User: The target is peptidoglycan-binding protein ArfA from the Burkholderia cepacia complex.

Target sequence: MLSERADHTYSQVSVTGFTDSVGSDDYNLALSKRRAESVAAYLKAHGLKTDSLTVTGRGKADPVASNATPEGRATNRRVEISLTR

Starting antibody Fv, numbered sequentially along each chain: VH: QVQLVQSGAEVKKPGASVKVSCKASGYTFTGYLISWVRQAPGQGIEWMGWIIFRVGLTNYAQKVQGRVTMTTDRSTSTAYMDLRSLRSDDTAVYYCARIPLGFIADSDGDEGKFVWGQGTTVTVSS VL: DVVMTQSPLSLPVTLGQPASISCRSSQSLLNGNGDNILNWFQQRPGQSPRRLIYKASNRDSGVPDRFSGSGSGTDFTLKISRVEAEDVGFYYCMQDLFAPDTFGGGTKVEIK

Here is the predicted structure of the unmutated complex.
């Protein structure tokens, strides 16, 4: 019985970090990558199992809210997770 | 400003179930964990599990595995913790906490704040 | 599970004086990056906890600078340089390097 292949086993997991628009492109790429790496490490420590783990920083790309307001910038400072079984 | 508002106190008998809600106001949860902990009277804090709001990935503490289900409702920005087969030692204050995923990595600024709900008292007595 | 042991369990302090709380873990909390994955929380009477310190020594946003954390590996300390009346309550250390996340038993700080 392979019951140890519980809900936390996935074929692909993608962890992508983002920033707001403040700061240089290089700074934000590095920051977003560090965020994604730390989240991926946290998930693995808490039982996530996967065949393929992709960790990416996108910097200030792909905003989901306005960078003109503090609230929008806070929303853009995020980590997104994608799972495929 | 993010605020977590939990449902009201519950009194239950052994064997019943309780479903505690945790409603976020302020923004759509993106990249956040909702963590659930409990604190029995006069005791320390015990982790119960977490759920990643947008994708529904969960991780439950072994002590409650099989009796707990954590879910989310994106349309109402609400997370739920359903604890079944209640016992008297499940009597506790239950807290939800929002943990930004960026906070796990890097706690710069307000986006890294660890925010707690006000707590929900669940009393299990015969 | 990683056991977190706090001392003292009760800490009466005179206003304006320093306070020091110890936390010891049963395993090293150093991760692969050299960070100590140790948090300190404050729980005022009747309130939910709030985080004070993360990664052993970094103050969370809005936490007064009279709070400081130190330590590495298995031994950690939270210090309050000058205790104020609003500092009354329970203080907990917590590790989140190893699943499950585990808390210390708490230290009650009170004004004598």
């Amino acid at each position: 019985m392979l019951s140890e292949r519980a809900d936390h086993t996935y074929s692909q997991v993608s962890v992508t970090g983002f920033t707001d628009s403040v700061g240089s492109d290089d700074y934000n790429l590095a920051l977003s990558k560090r965020r994604a790496e730390s989240v991926a490490a946290y998930l693995k420590a808490h039982g996530l199992k996967t065949d393929s783990l992709t960790v990416t920083g996108r910097g200030k790309a792909d905003p989901v809210a306005s960078n003109a307001t503090p609230e929008g910038r806070a929303t853009n400072r995020r980590v997104e997770i994608s799972l495929t079984r | 400003q993010v605020q977590l508002v939990q449902s009201g106190a519950e009194v239950k008998k052994p064997g019943a179930s309780v479903k505690v809600s945790c409603k976020a106001s302020g923004y759509t949860f993106t990249g956040y964990l909702i963590s659930w902990v409990r604190q029995a009277p006069g005791q320390g804090i015990e982790w119960m599990g977490w759920i990643i709001f947008r994708v529904g990935l969960t991780n439950y503490a072994q002590k409650v595995q099989g009796r707990v289900t954590m879910t989310t409702d994106r349309s109402t920005s609400t997370a739920y913790m359903d604890l079944r087969s209640l016992r008297s030692d499940d009597t506790a204050v239950y807290y939800c906490a929002r943990i930004p995923l960026g906070f796990i990595a890097d706690s710069d600024g307000d986006e890294g704040k660890f925010v707690w709900g006000q707590g929900t008292t669940v009393t299990v007595s015969s | 599970d990683v056991v977190m042991t706090q001392s003292p369990l009760s800490l009466p302090v005179t206003l304006g004086q320093p306070a020091s709380i110890s936390c010891r873990s049963s395993q090293s909390l150093l991760n692969g990056n050299g960070d100590n994955i140790l948090n300190w929380f404050q729980q005022r009477p009747g309130q939910s906890p709030r985080r004070l310190i993360y990664k052993a020594s970094n103050r969370d946003s809005g936490v007064p600078d009279r709070f400081s954390g130190s330590g590495s590996g298995t031994d950690f300390t939270l210090k309050i340089s000058r205790v104020e009346a609003e500092d009354v309550g329970f203080y907990y250390c917590m590790q989140d390097l190893f699943a499950p996340d585990t808390f210390g038993g708490g230290t009650k700080v009170e004004i004598k």

All structures and binding changes here are computed predictions, not measurements.

The first candidate has heavy p.Ile52Leu and light p.Phe98Gln. How does it fare?

Model: Predicted affinity increases, so it becomes the incumbent. In CDR-H2, Ile52 only grazes target Leu43, whereas Leu52 packs against target Ile81. Light Gln98 brushes target Ala45 and His46, where phenylalanine has no steady contact. Leucine's shape may suit this hydrophobic patch, but the pose also shifts, and neither edit is isolated.

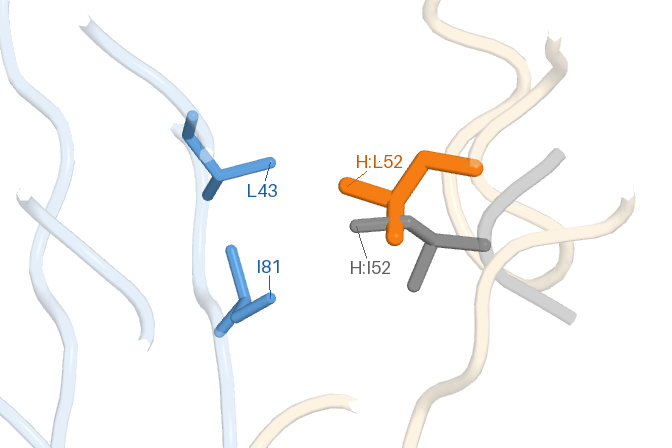
Heavy p.Ile52Leu near target Leu43 and Ile81, with the old side chain gray, the new one orange and the target's residues blue. Dashes in these pictures mark polar contacts in a single prediction; the discussion ignores those that don't recur across predictions.

User: What about heavy p.Thr58Tyr, p.Asn59Leu and p.Ile99Lys?

Model: The candidate comes out behind in the prediction. In the incumbent, Thr58 hydrogen-bonds to target His8, Asn59 bonds to the backbone of target His46, and Ile99 grazes target Tyr42. No reliable pose emerges, so the cause is uncertain, though leucine's side chain cannot make asparagine's hydrogen bond.

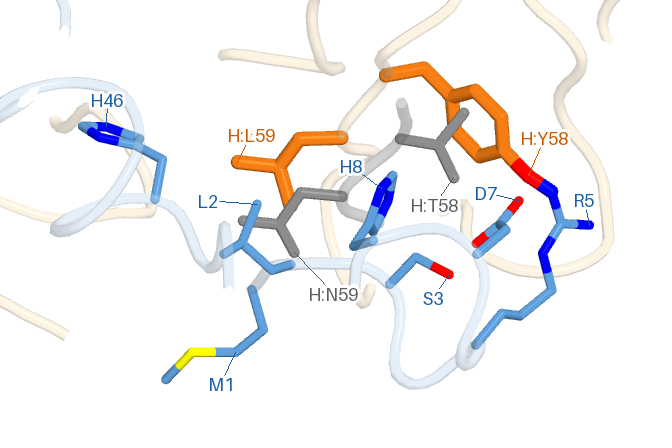
Heavy p.Thr58Tyr and p.Asn59Leu with target residues including His8 and His46.

User: And heavy p.Tyr27Asn with p.Ile99Leu?

Model: Predicted binding is about the same, so the incumbent stays. Neither residue at 27 holds a target contact, and Leu99 skims target Tyr42 as isoleucine does. The pose shifts, trading heavy Leu57's packing on target His8 for a hydrogen bond between light Asp96 and target Tyr42.

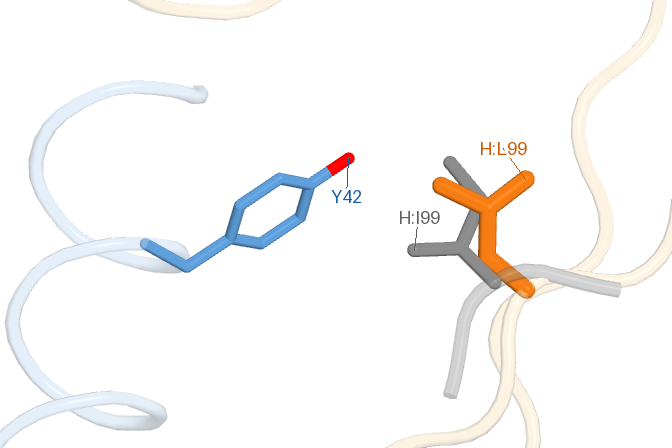
Heavy p.Ile99Leu beside target Tyr42.

User: Next is heavy p.Leu57Asp with p.Ile104Leu.

Model: Predicted binding is far weaker. In the incumbent, Leu57 rests on target His8 and Tyr10, and CDR-H3's Ile104 on target Leu31, Arg34 and Arg35. The candidate cannot be placed with confidence. Replacing a hydrophobic contact with a short, charged side chain is plausibly costly, but the edit at 104 may contribute.

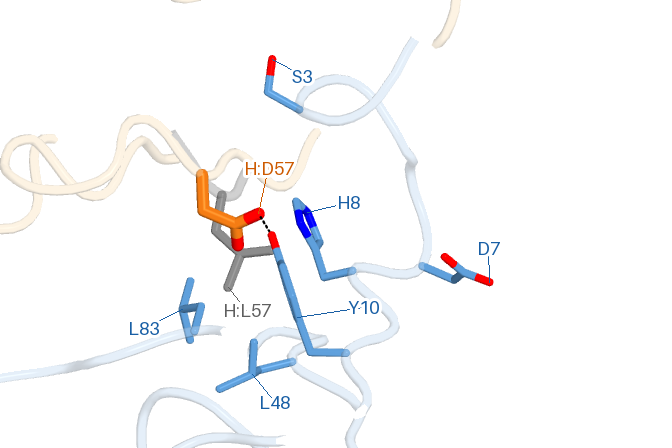
Heavy p.Leu57Asp near target His8, Tyr10, Leu48 and Leu83.

User: How do heavy p.Leu33Asp and p.Gly109Leu do?

Model: They are predicted to impair binding. The incumbent's Leu33, in CDR-H1, packs against target Tyr42, while Gly109 just reaches target Arg77. Aspartate may be a poor partner for that aromatic ring, though without a dependable pose this is only an inference.

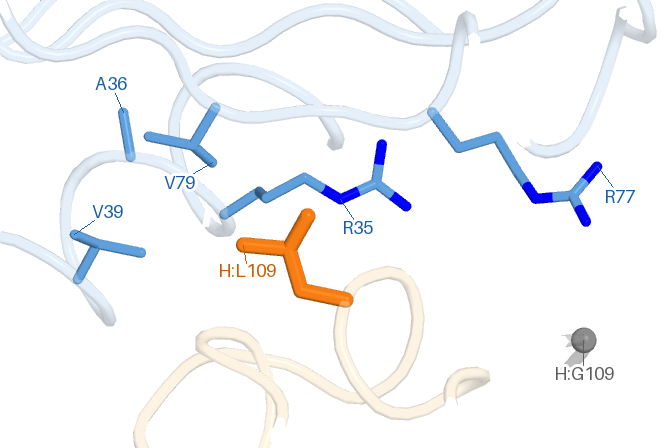
Heavy p.Gly109Leu laid onto the earlier design's pose, with target Arg35, Arg77 and Val79.

User: What happens with heavy p.Glu111Gln and light p.Asn33Phe?

Model: This candidate is predicted to bind better and becomes the incumbent. Heavy Gln111 gives up glutamate's salt bridge to target Arg77 and its packing on target Ala74. In CDR-L1, however, Phe33 lies against Glu37, Ser38 and Ala41 on a target helix that asparagine does not engage. Covering that surface may outweigh the lost charge pair.

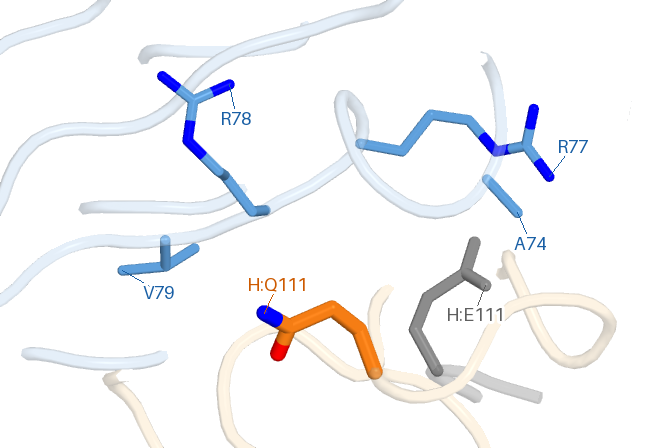
Heavy p.Glu111Gln near target Ala74, Arg77 and Arg78.

User: Now heavy p.Thr30Asn with p.Leu57Glu?

Model: Predicted affinity decreases. Glu57 packs on and hydrogen-bonds to target His8 and Tyr10, but lacks leucine's contact with target Leu48. Asn30 adds only a faint touch on target Arg78 and Val79. As the pose shifts, heavy Leu101 moves from target Ile81 to Tyr42, and heavy Asp106 loses its salt bridge to target Arg35. The new bonds may not repay those losses.

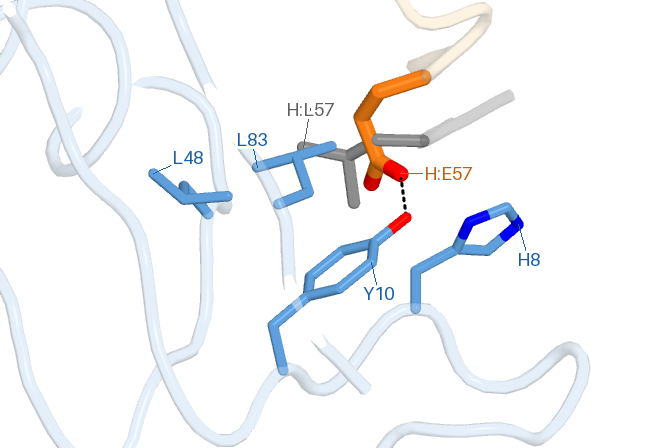
Heavy p.Leu57Glu among target His8, Tyr10, Leu48 and Leu83.

User: What of heavy p.Thr58Met and p.Ile99Trp, plus light p.Ala99Glu?

Model: In the prediction, this one falls behind the incumbent. Heavy Met58 brushes target Arg5 and Ala6, and heavy Trp99 still only grazes target Tyr42. Light Glu99, in CDR-L3, keeps alanine's backbone bond to target Ala45 and packing on target His46. Heavy Asp110 even gains target Ala74, so the contacts do not explain the decline.

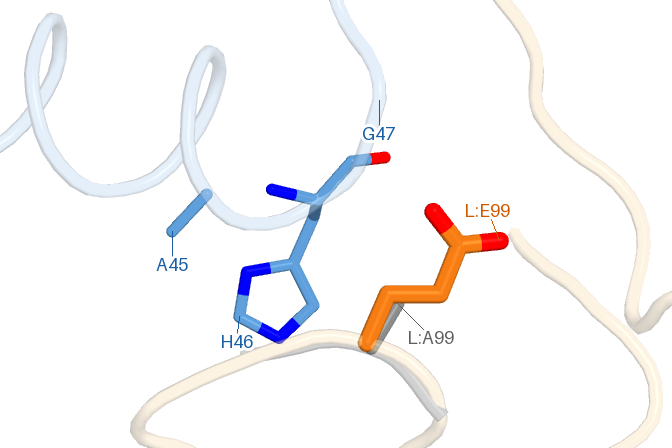
Light p.Ala99Glu beside target Ala45, His46 and Gly47.

User: And heavy p.Leu57Ile with p.Gly102Lys?

Model: Predicted binding is stronger, and both edits carry forward. Ile57 keeps target Tyr10 and Leu48 and adds Leu83, extending a hydrophobic cluster. Where Gly102 merely skims target Val79, lysine is long enough to lie along target Arg77 and hydrogen-bond to the backbone of target Ala74. Either could help, although the shifted pose costs heavy Leu33 its contact with target Tyr42.

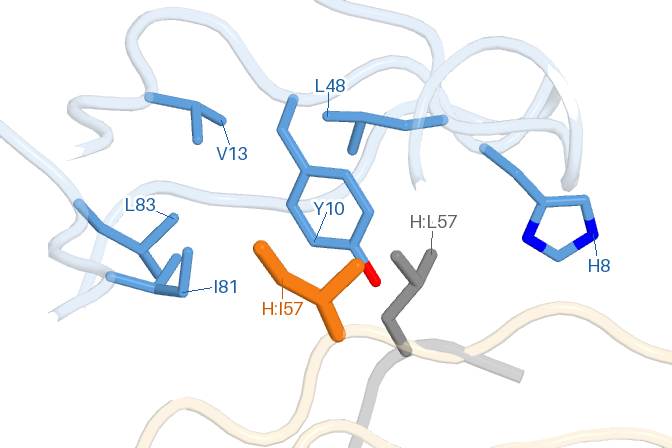
Heavy p.Leu57Ile with target Tyr10, Val13, Leu48 and Leu83.

User: How about heavy p.Val55Tyr and light p.Phe33Leu?

Model: The pair is predicted to bind worse. Heavy Tyr55 retains valine's packing on target Ile81 and Leu83 and bonds to Ile81's backbone, while light Leu33 loses target Ala41. Heavy Leu33 regains target Tyr42, but heavy Phe29 leaves target Thr75 and heavy Leu52 leaves target Leu43. The bulky tyrosine may disturb nearby packing.

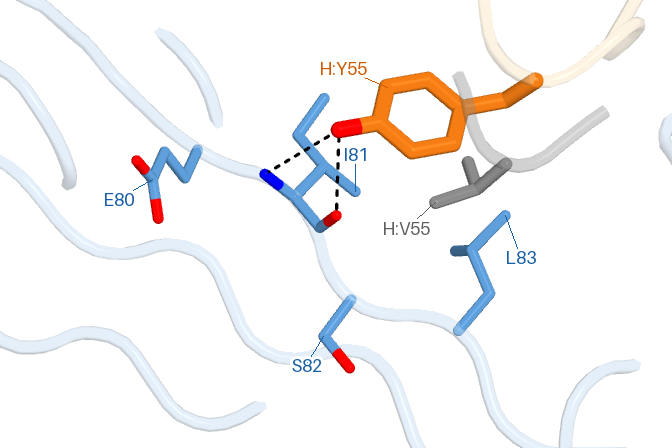
Heavy p.Val55Tyr beside target Ile81, Ser82 and Leu83.

User: Next, heavy p.Ile57Pro and light p.Asp101Gln.

Model: Predicted affinity is essentially unchanged, and the incumbent stands. Proline, also nonpolar, covers target Tyr10, Leu48 and Leu83 as isoleucine does. Light Gln101 drops aspartate's hydrogen bond to target His46. Heavy Thr58 gains one to target His8, while CDR-H2 loses some packing on target Leu43 and Ile81.

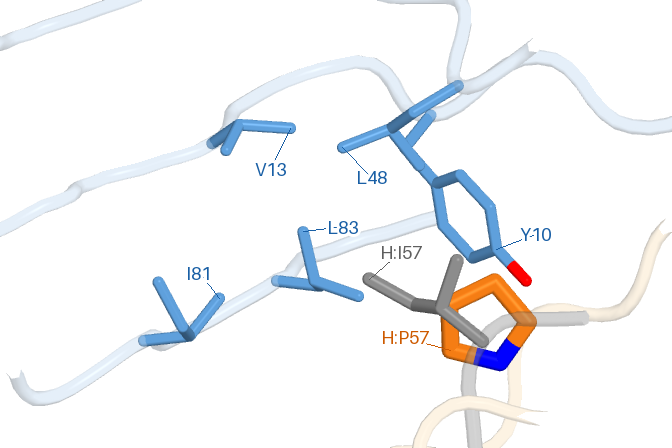
Heavy p.Ile57Pro with target Tyr10, Leu48 and Leu83.

User: What about heavy p.Gly31Ser and p.Gly112Ser with light p.Phe33Tyr?

Model: The prediction puts it level with the incumbent, so nothing is kept. Heavy Ser31 turns a faint touch on target Val79 into a hydrogen bond to its backbone, and heavy 112 stays out of contact. Light Tyr33 holds target Ser38 but not Glu37 or Ala41, and heavy Asp106 loses its salt bridge to target Arg35. Gains and losses may cancel.

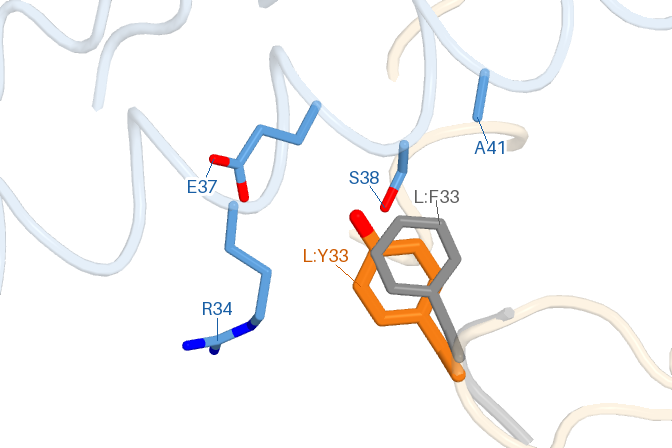
Light p.Phe33Tyr near target Glu37, Ser38 and Ala41.

User: And heavy p.Gly109Asp with light p.Asp101Thr?

Model: These are predicted to improve binding, giving a new incumbent. Heavy Asp109 forms a salt bridge with target Arg77 where glycine has no steady contact, and heavy framework Tyr60 settles against target His8. Light Thr101 only brushes target His46, so aspartate's hydrogen bond there appears dispensable. Which edit supplies the gain is unresolved.

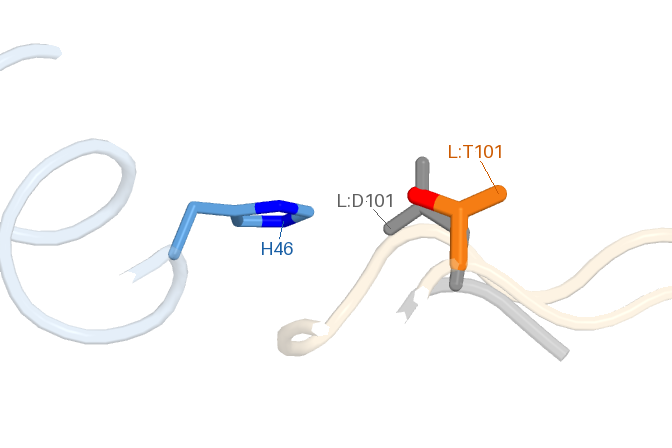
Light p.Asp101Thr beside target His46.

User: How do heavy p.Phe29Ser and p.Gly31Ala compare?

Model: Predicted binding hardly moves, and the incumbent remains. Phe29 skims target Val64 and Thr75, serine only Thr75, and either residue at 31 just reaches target Val79. These CDR-H1 positions seem peripheral.

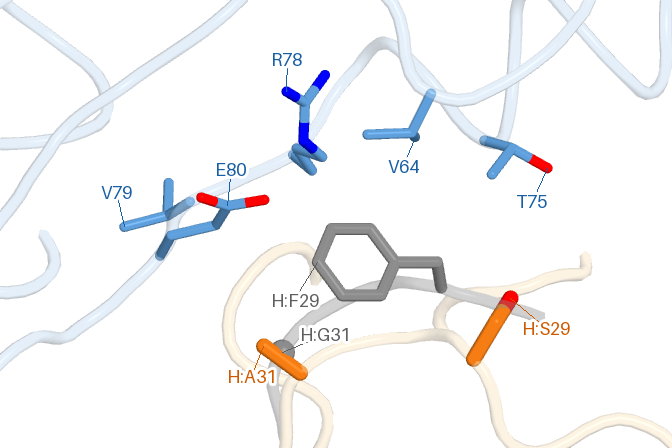
Heavy p.Phe29Ser and p.Gly31Ala near target Val64, Thr75 and Val79.

User: What happens with heavy p.Thr30Val and p.Asp109Ile?

Model: The candidate roughly ties in the prediction and is not adopted. Val30 adds a light touch on target Thr75. Ile109 loses the salt bridge to target Arg77, and heavy Tyr60 leaves target His8. That cautions against crediting the bridge for the earlier gain, perhaps because exposed charge pairs compete with water.

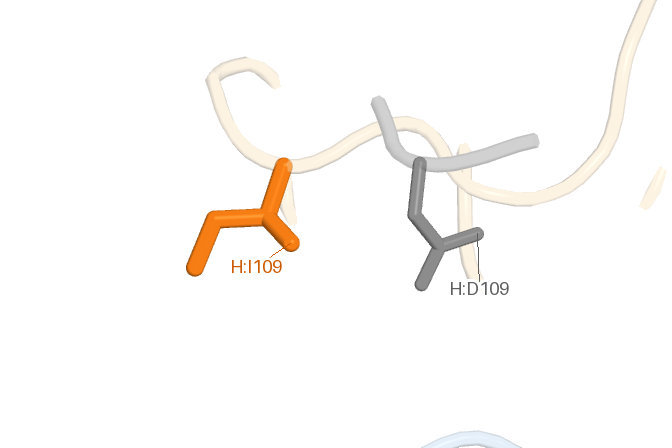
Heavy p.Asp109Ile, with the old binder laid onto the new pose and no target residue close enough to draw.

User: Now heavy p.Ser107Ile and p.Gln111His, with light p.Ile37Met?

Model: It comes out ahead in the prediction and takes over as the incumbent. Heavy Ile107 packs against target Arg35, Arg77 and Arg78, whose aliphatic stems can accommodate a nonpolar partner. Heavy His111 keeps glutamine's contact with target Ala74 and adds a hydrogen bond to target Glu71. Flexible light Met37 reaches target Tyr42. Neither heavy Ser107 nor light Ile37 has a steady contact, so added coverage is a plausible cause.

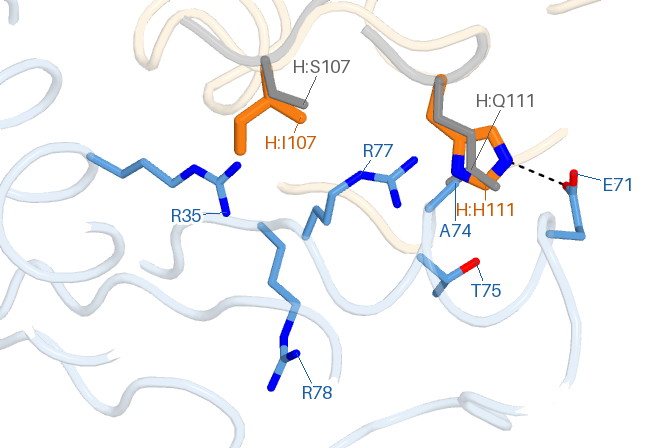
Heavy p.Gln111His and p.Ser107Ile with target Arg35, Glu71, Ala74, Arg77 and Arg78.

User: What of heavy p.His111Ser and light p.Phe33Ile?

Model: Predicted affinity stays about level, so the incumbent holds. Heavy Ser111 lets go of target Glu71 and Ala74, and light Ile33 of target Ser38 and Ala41. The contacts do not explain this tolerance, but neither original side chain seems essential in this design.

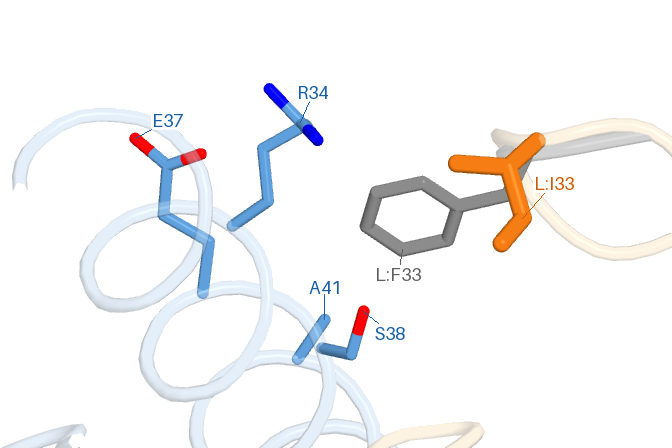
Light p.Phe33Ile near target Glu37, Ser38 and Ala41.

User: And heavy p.Leu52Ile and p.Ala105Ser with light p.Ala99Leu?

Model: The candidate is predicted to bind far worse. Each edited position keeps its partners: heavy 52 with target Leu43 and Ile81, heavy 105 with target Arg35, and light 99 with target Ala45 and His46. Elsewhere, heavy Trp50 loses target Leu43, heavy Asn59 its bond to target His46, and heavy His111 its bond to target Glu71. Altered shapes may loosen neighbouring contacts, though no single edit can be blamed.

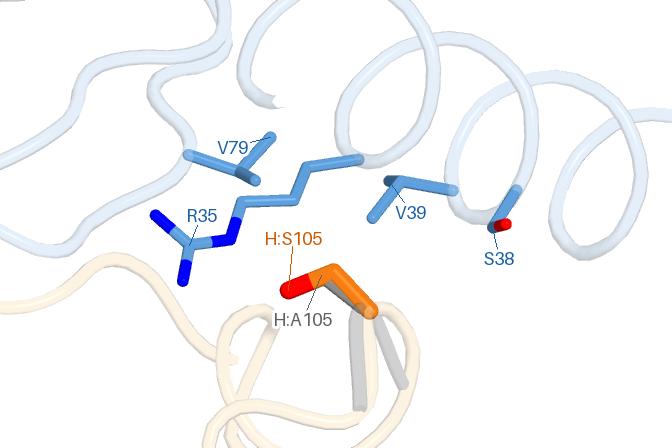
Heavy p.Ala105Ser near target Arg35, Ser38 and Val39.

User: Which design is best overall?

Model: The incumbent, which has a confidently modelled interface and is predicted to bind far better than the start. It carries heavy p.Ile52Leu, p.Leu57Ile, p.Gly102Lys, p.Ser107Ile, p.Gly109Asp and p.Glu111His, and light p.Asn33Phe, p.Ile37Met, p.Phe98Gln and p.Asp101Thr.

Its sequence: VH: QVQLVQSGAEVKKPGASVKVSCKASGYTFTGYLISWVRQAPGQGIEWMGWILFRVGITNYAQKVQGRVTMTTDRSTSTAYMDLRSLRSDDTAVYYCARIPLKFIADIDDDHGKFVWGQGTTVTVSS VL: DVVMTQSPLSLPVTLGQPASISCRSSQSLLNGFGDNMLNWFQQRPGQSPRRLIYKASNRDSGVPDRFSGSGSGTDFTLKISRVEAEDVGFYYCMQDLQAPTTFGGGTKVEIK

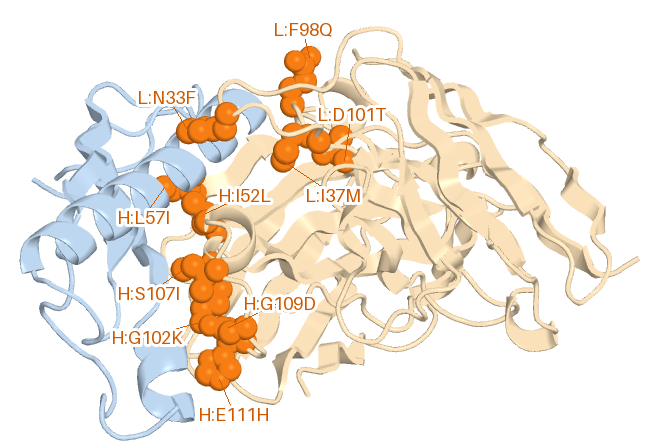
The final complex, with the target pale blue, the binder pale orange and side chains that differ from the start as orange spheres.

User: What does this target want from a binder?

Model: The predictions favor nonpolar CDR-H2 side chains, heavy Trp50, Leu52, Val55 and Ile57, across target Tyr10, Leu43, Leu48, Ile81 and Leu83. Heavy Leu101 and Ile104 extend that cover to target Val79, Val39 and Tyr42, which light Met37 also meets. Around target Ala45 and His46, they favor heavy Asn59's hydrogen bond and a small light Ala99.

On the target's arginine-rich patch, they favor nonpolar heavy Ile107 and long heavy Lys102, which bonds to the target backbone. Heavy 109 and 111 and light 33 appear more forgiving.

They disfavor acids at heavy 57 and, more tentatively, an acid at heavy 33 or greater bulk at heavy 55, heavy 58 and light 99. Because the edits come in groups, these preferences remain inferences.